User: The target is a 3'-5' exonuclease domain-containing protein from Saliceae.

Target sequence: MKSFSLRSICLGGNDLEGVEIFDVQCDNMRCAATVTSNAARLMDLIGSLCRLVTNPDSGTRLRVSMDMIRDKPVDDDAKVDPPVTLQFCYEHFCIIYHVNAPDNFPTSSLENFLNHDCIDFFGFEMKPKVEHLRRAYNLVVKNWFDIPSEARLSNPARFGDKVDLSLQEMVSMEFSREYSKATDLLQSKWRSSKLSTDQVIYAALDCYFAYKFAVRVSICPRSD

Starting minibinder: DLKKAYYKQLGIPETMEVIAKLSKKIGELEIKYNNDEDKLKDPFDEFFDLAEIYLEALKEKAKQ

Folding the sequences together gives this model.
Amino acid sequence: MKSFSLRSICLGGNDLEGVEIFDVQCDNMRCAATVTSNAARLMDLIGSLCRLVTNPDSGTRLRVSMDMIRDKPVDDDAKVDPPVTLQFCYEHFCIIYHVNAPDNFPTSSLENFLNHDCIDFFGFEMKPKVEHLRRAYNLVVKNWFDIPSEARLSNPARFGDKVDLSLQEMVSMEFSREYSKATDLLQSKWRSSKLSTDQVIYAALDCYFAYKFAVRVSICPRSD
Amino acid sequence: DLKKAYYKQLGIPETMEVIAKLSKKIGELEIKYNNDEDKLKDPFDEFFDLAEIYLEALKEKAKQ
Repeated sequence: MKSFSLRSICLGGNDLEGVEIFDVQCDNMRCAATVTSNAARLMDLIGSLCRLVTNPDSGTRLRVSMDMIRDKPVDDDAKVDPPVTLQFCYEHFCIIYHVNAPDNFPTSSLENFLNHDCIDFFGFEMKPKVEHLRRAYNLVVKNWFDIPSEARLSNPARFGDKVDLSLQEMVSMEFSREYSKATDLLQSKWRSSKLSTDQVIYAALDCYFAYKFAVRVSICPRSD
Repeated sequence: DLKKAYYKQLGIPETMEVIAKLSKKIGELEIKYNNDEDKLKDPFDEFFDLAEIYLEALKEKAKQ
């Protein structure tokens, strides 16, 4: 099975505002990955998504994929590893918040976005992610959906017996491509002052693929 | 060109709002054009032009 052709071009950034934007390409798929460690800039970015659904009486809803990458455990003892990135994706617009220090988690910026009545959040392993946000940060994700669970409900003939329905397995099934991260990337230093180009590519693509699957499971009729 | 001049007069939140709306439009065009790369080139060019305009606006704000 072939791997994807991956390319990324940094369009530029602003160190004082803590923002970079990357043009991320994966075969013929493409997204803008906006990377920030600045909670005010995160608020601008998610605010732009919230404004897509400004009239609640219209019945309009927004699908947003979400993901997080966690630091490698330092020891086995006690600690739930905090996120090092938070990702949100809508279509070709991917937001990567870089939690470059534990005290830089953007709790107040996320509160109204995650608890938004008209935004549906999709991802993999959503239950533990949602519970972590509630326990560690008192953040409530109001409307969330686990993509593998939704896929098994909407297409049980294709997915009903799939025990290992990870992001990588769904990518293999939908695109006939191997999507894997090198071990040195998984073990890399995510709390550095900036994310590397490879870190940005994979943080963005994890969430971008989750968005593609969120659309797929939402438009397919469910089967019993 | 004229579209870039128009976009540069927008404020920072307005520019990001246009980026989000264009991302939505590109998703619609992908369905309409069955992912035809030639037909999608101009919308993607505009989308990334806006991203660069946003970065430039942030640089100007940081000088203040």

All structures and binding outcomes here are predictions, with no measurements behind them. How does the binder mutation E17D fare?

Reply: It is predicted to boost binding and gives the new working design. On binder helix 2, D17 keeps the salt bridge to target R51 and also rests against that arginine, so the shorter acid may fit more snugly.

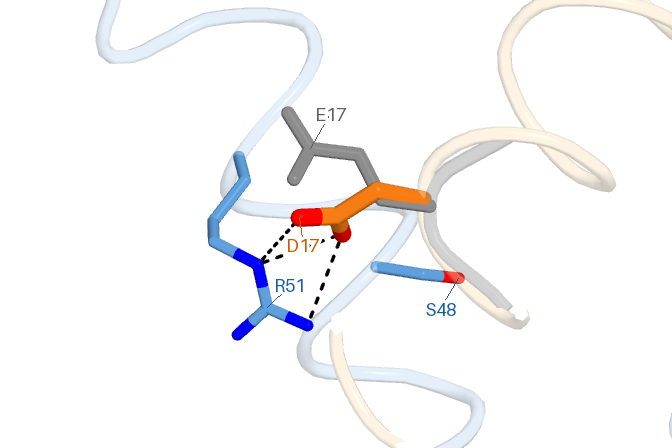
E17D beside target S48 and R51, with the old side chain gray, the new one orange and target residues blue. Here and below, any dashes link polar atoms that lie close in one sampled model; the text goes by what most predictions agree on, which may be fewer bonds.

User: What about M16K next door?

Reply: Predicted binding is greatly reduced. M16 lies against target L45, whereas the lysine candidate cannot be placed reliably. A charge probably suits this greasy patch poorly, and M16 stays.

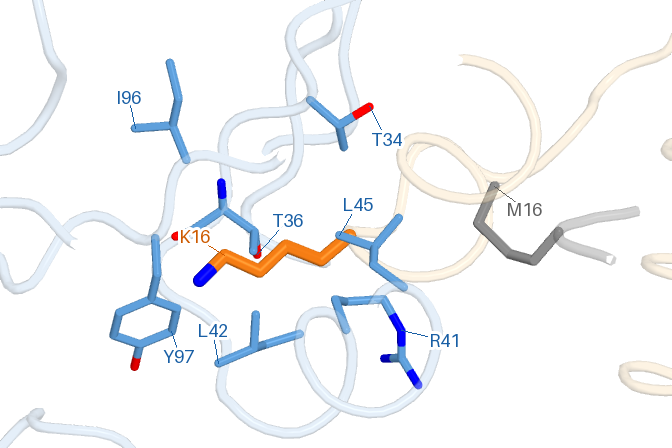
M16K laid onto the earlier pose, near target residues including R41, L42, L45 and I96.

User: And E30R with F47V?

Reply: This candidate scores far below the working design. R30 on the binder forms a salt bridge with target E91, but valine on helix 3 loses the phenylalanine's contacts with target A32, H92 and F93. The binder shifts and its bridge to target R51 breaks. Neither mutation can be blamed alone.

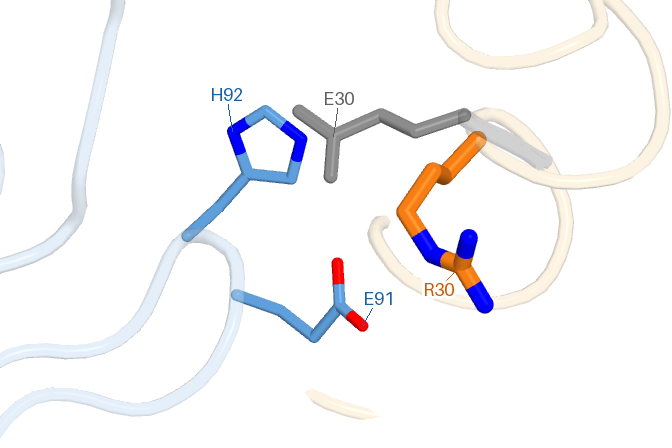
E30R near target E91 and H92, with the old binder laid onto the new pose.

User: What does E30L do?

Reply: The modelled interface deteriorates, so E30 stays. Leucine removes a like charge near target E91, but gives up the hydrogen bond to target H92 and only grazes it. Binder S23 also loses its bonds to the target backbone. That polar network seems worth the repulsion.

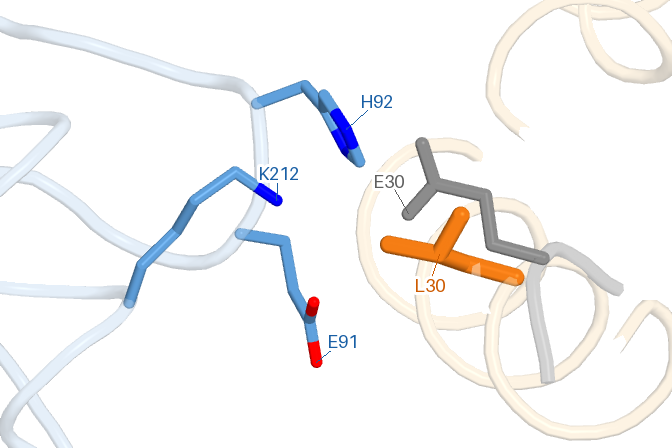
E30L beside target E91, H92 and K212.

User: How about I26H on helix 2?

Reply: It is predicted to diminish binding sharply and is dropped. Both side chains touch target H92, while contacts elsewhere come and go, including a lost bond from binder S23 to the target F93 backbone. These changes do not clearly explain so large a fall.

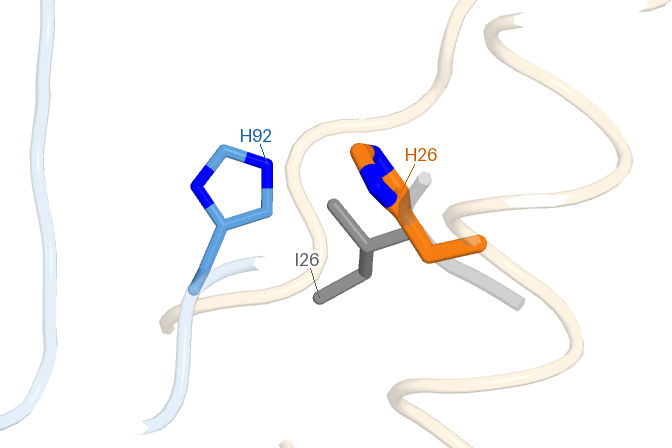
I26H beside target H92.

User: And Y6F?

Reply: Predicted binding is essentially unchanged, and Y6 stays. Neither ring at this helix 1 position makes lasting contact with the target.

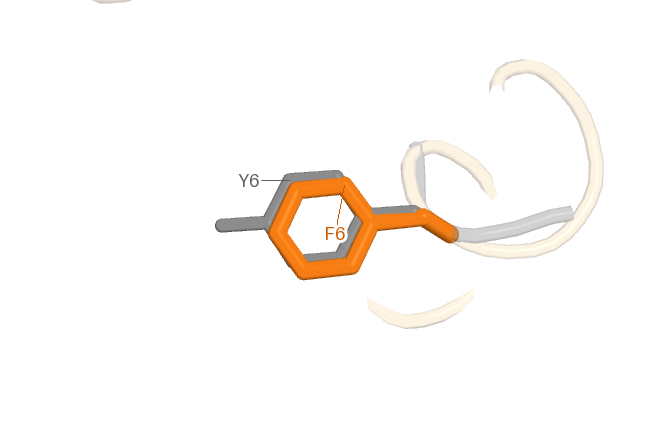
Y6F, with no target residue close enough to draw.

User: What happens with K8R plus F44L?

Reply: The modelled interface improves, and both join the working design. Position 8 on helix 1 stays off the target. On helix 3, L44 keeps the phenylalanine's contact with target H92 but releases target R30, which now pairs with binder D45. The smaller side chain may make room for that salt bridge, though this candidate cannot separate the mutations.

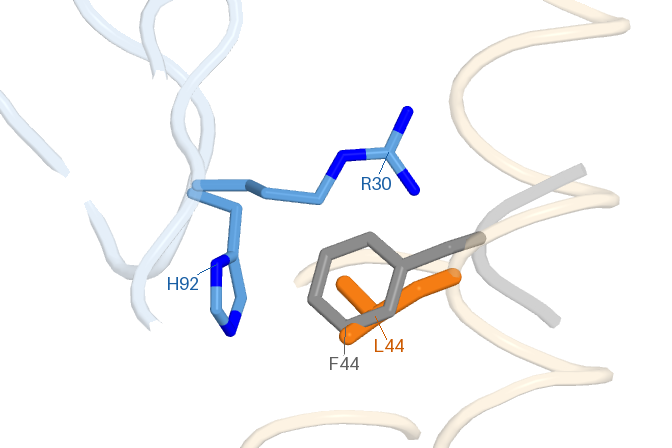
F44L beside target R30 and H92.

User: And K21E with S23A, both on helix 2?

Reply: The pair scores far below the working design. Beforehand, K21 just brushes target L52 and S23 touches target Y90. Afterwards there is no dependable binding arrangement, so the contacts cannot show which mutation is responsible.

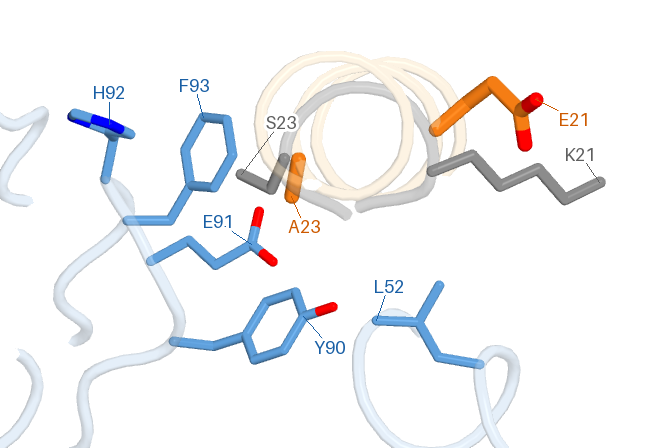
S23A and K21E near target L52, Y90, E91, H92 and F93.

User: What if L44F restores the phenylalanine?

Reply: Predicted binding is about the same, so L44 remains. The ring regains target R30, and binder D45 loses its salt bridge. Leucine alone therefore does not clearly account for the earlier pair's gain.

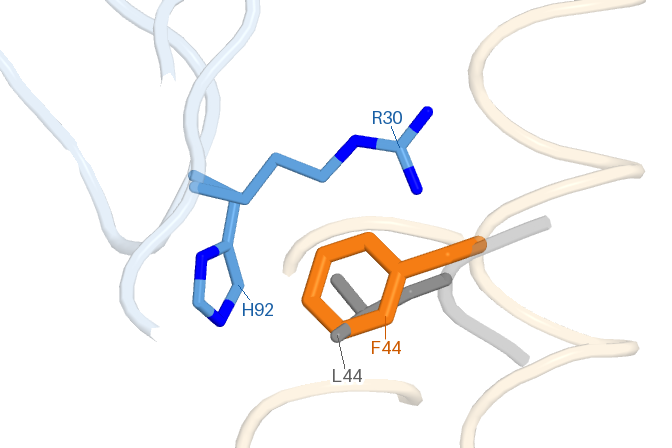
L44F beside target R30 and H92.

User: How does E37Y on helix 3 do?

Reply: It scores about level with the working design and is not kept. E37 hydrogen-bonds to target N28, while tyrosine spreads across target N28, M29 and K212, bonding to the last. The wider footprint brings no evident benefit.

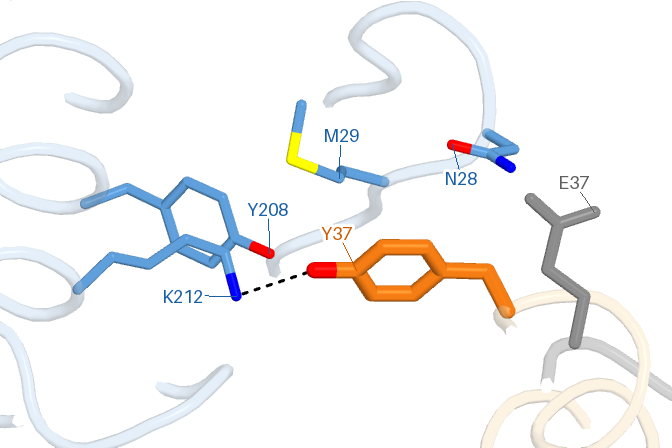
E37Y near target N28, M29, Y208 and K212.

User: And F47I?

Reply: The modelled interface deteriorates severely, and F47 stays. Its ring nestles against target A32, H92 and F93, but with isoleucine the binder finds no reliable placement. Together with the valine candidate, this suggests that the site needs the ring's reach and flat shape as well as its hydrophobicity.

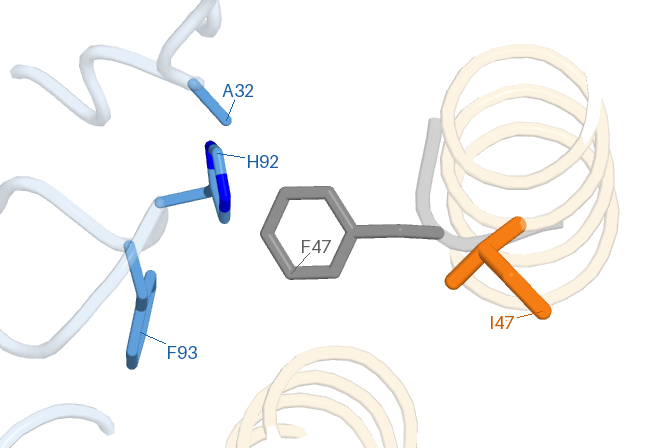
F47I laid onto the earlier pose, beside target A32, H92 and F93.

User: What does A20L do?

Reply: Predicted binding is improved, and L20 is carried forward. Alanine on helix 2 touches target S48 and L52, and leucine reaches target L49 and F93 as well. It probably fills hydrophobic space that a methyl group leaves open, outweighing losses such as binder M16's contact with target L45.

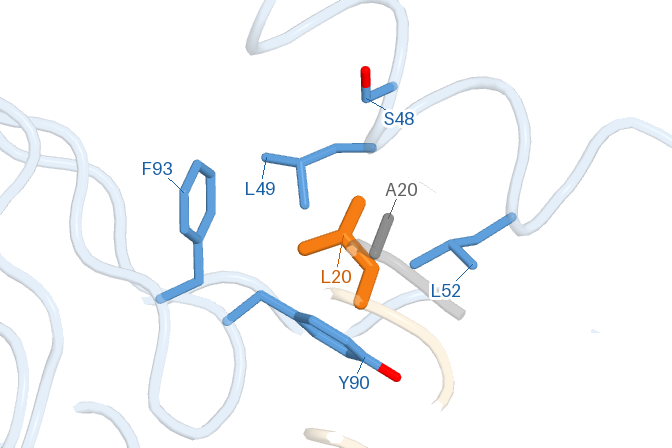
A20L among target S48, L49, L52, Y90 and F93.

User: How about E52D on helix 3?

Reply: It makes little difference to predicted binding, so E52 stays. Glutamate leans on target L11 and the shorter aspartate hardly reaches it, suggesting that this contact contributes little.

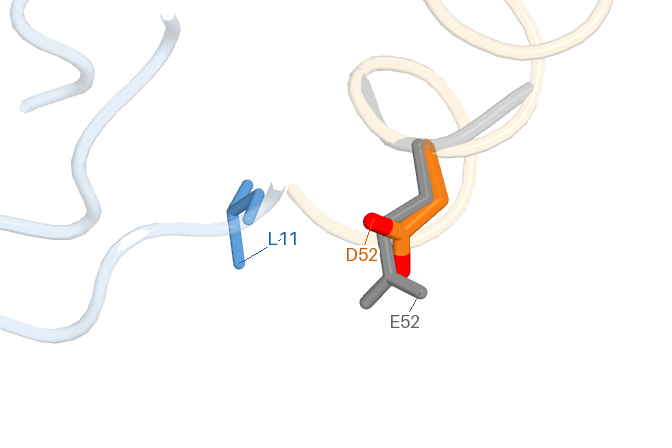
E52D beside target L11.

User: And G27R on helix 2?

Reply: The candidate roughly ties with the working design and is set aside. Glycine only skims target E91 and H92, whereas arginine forms a salt bridge with E91 and touches target V215. The nearby positive charge of target R63, and binder E30's lost bridge to target K212, may cancel that gain.

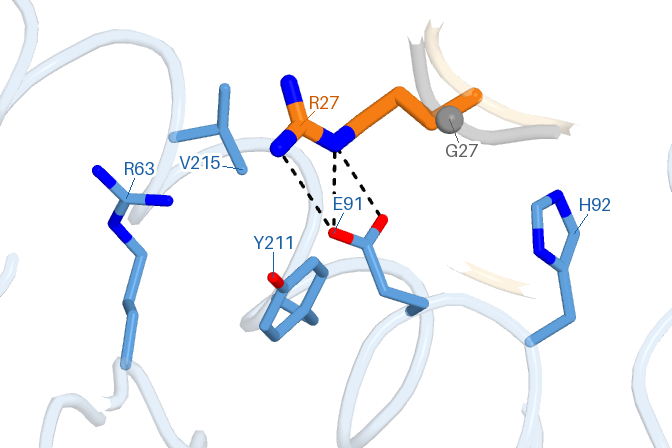
G27R near target R63, E91, H92, Y211 and V215.

User: What about D17E with D45E?

Reply: Predicted binding is roughly unchanged, and both aspartates stay. The longer acids lose their salt bridges to target R51 and R30, respectively. Those bridges appear dispensable here, so the earlier advantage of D17 may depend on the surrounding sequence.

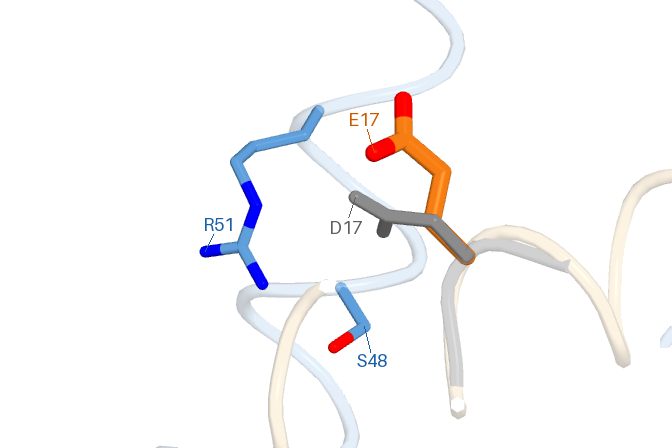
D17E beside target S48 and R51.

User: And S23A with D45E?

Reply: The pair scores on a par with the working design and is not adopted. Alanine trades serine's hydrogen bonds to target H92 for contact with target E91, and binder E45 lets go of target R30. This tolerance casts suspicion on K21E in the earlier pairing, although the background now includes L20.

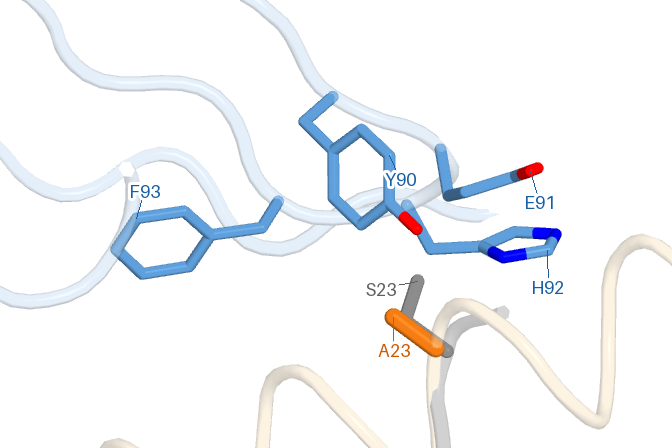
S23A beside target Y90, E91, H92 and F93.

User: How does S23N fare?

Reply: Predicted binding holds about steady, and S23 stays. Serine bonds to both the backbone and side chain of target H92, while asparagine bonds to the backbone of target Y90 and H92. The position seems to accept either arrangement.

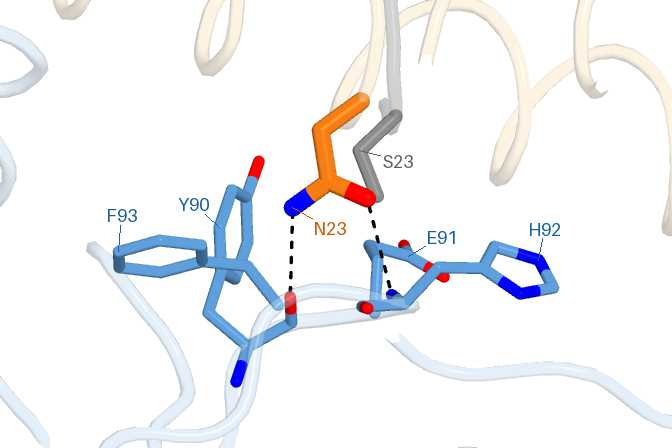
S23N beside target Y90, E91, H92 and F93.

User: Which design ranks best overall?

Reply: The working design with K8R, E17D, A20L and F44L, which scores far above the start and has a confidently predicted interface.

Its sequence: DLKKAYYRQLGIPETMDVILKLSKKIGELEIKYNNDEDKLKDPLDEFFDLAEIYLEALKEKAKQ

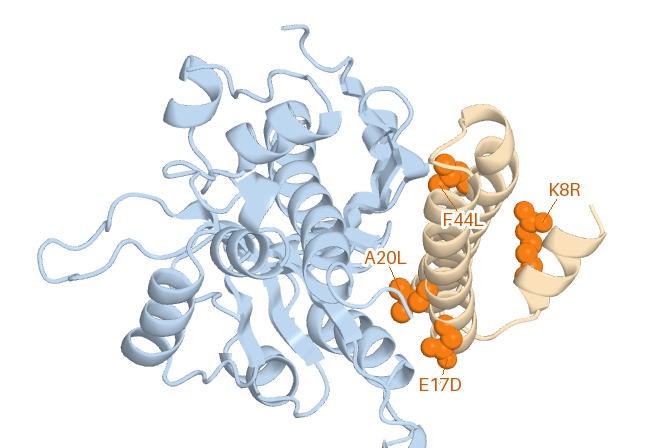
The final complex, with the target pale blue, the binder pale orange and side chains that differ from the start as orange spheres.

User: What does this target want from a binder?

Reply: The predictions favor a hydrophobic core on binder helices 2 and 3: leucine at 20 reaching target L49, L52 and F93, methionine at 16 near target S48 and F93, and phenylalanine at 47 against target A32 and H92. Binder F48, Y54 and L55 extend this surface over the target's strands, though no candidate varies them.

Around target H92, the predictions favor isoleucine at binder position 26 and a hydrogen-bonding glutamate at 30. Aspartate at 17 suits target R51, with a benefit that seems to depend on context. Binder positions 23, 27, 37, 44, 45 and 52 allow some variation, and extra polar contacts do not reliably help.

They argue against lysine at 16, histidine at 26, leucine at 30 and smaller branched side chains at 47, and, less certainly, glutamate at 21.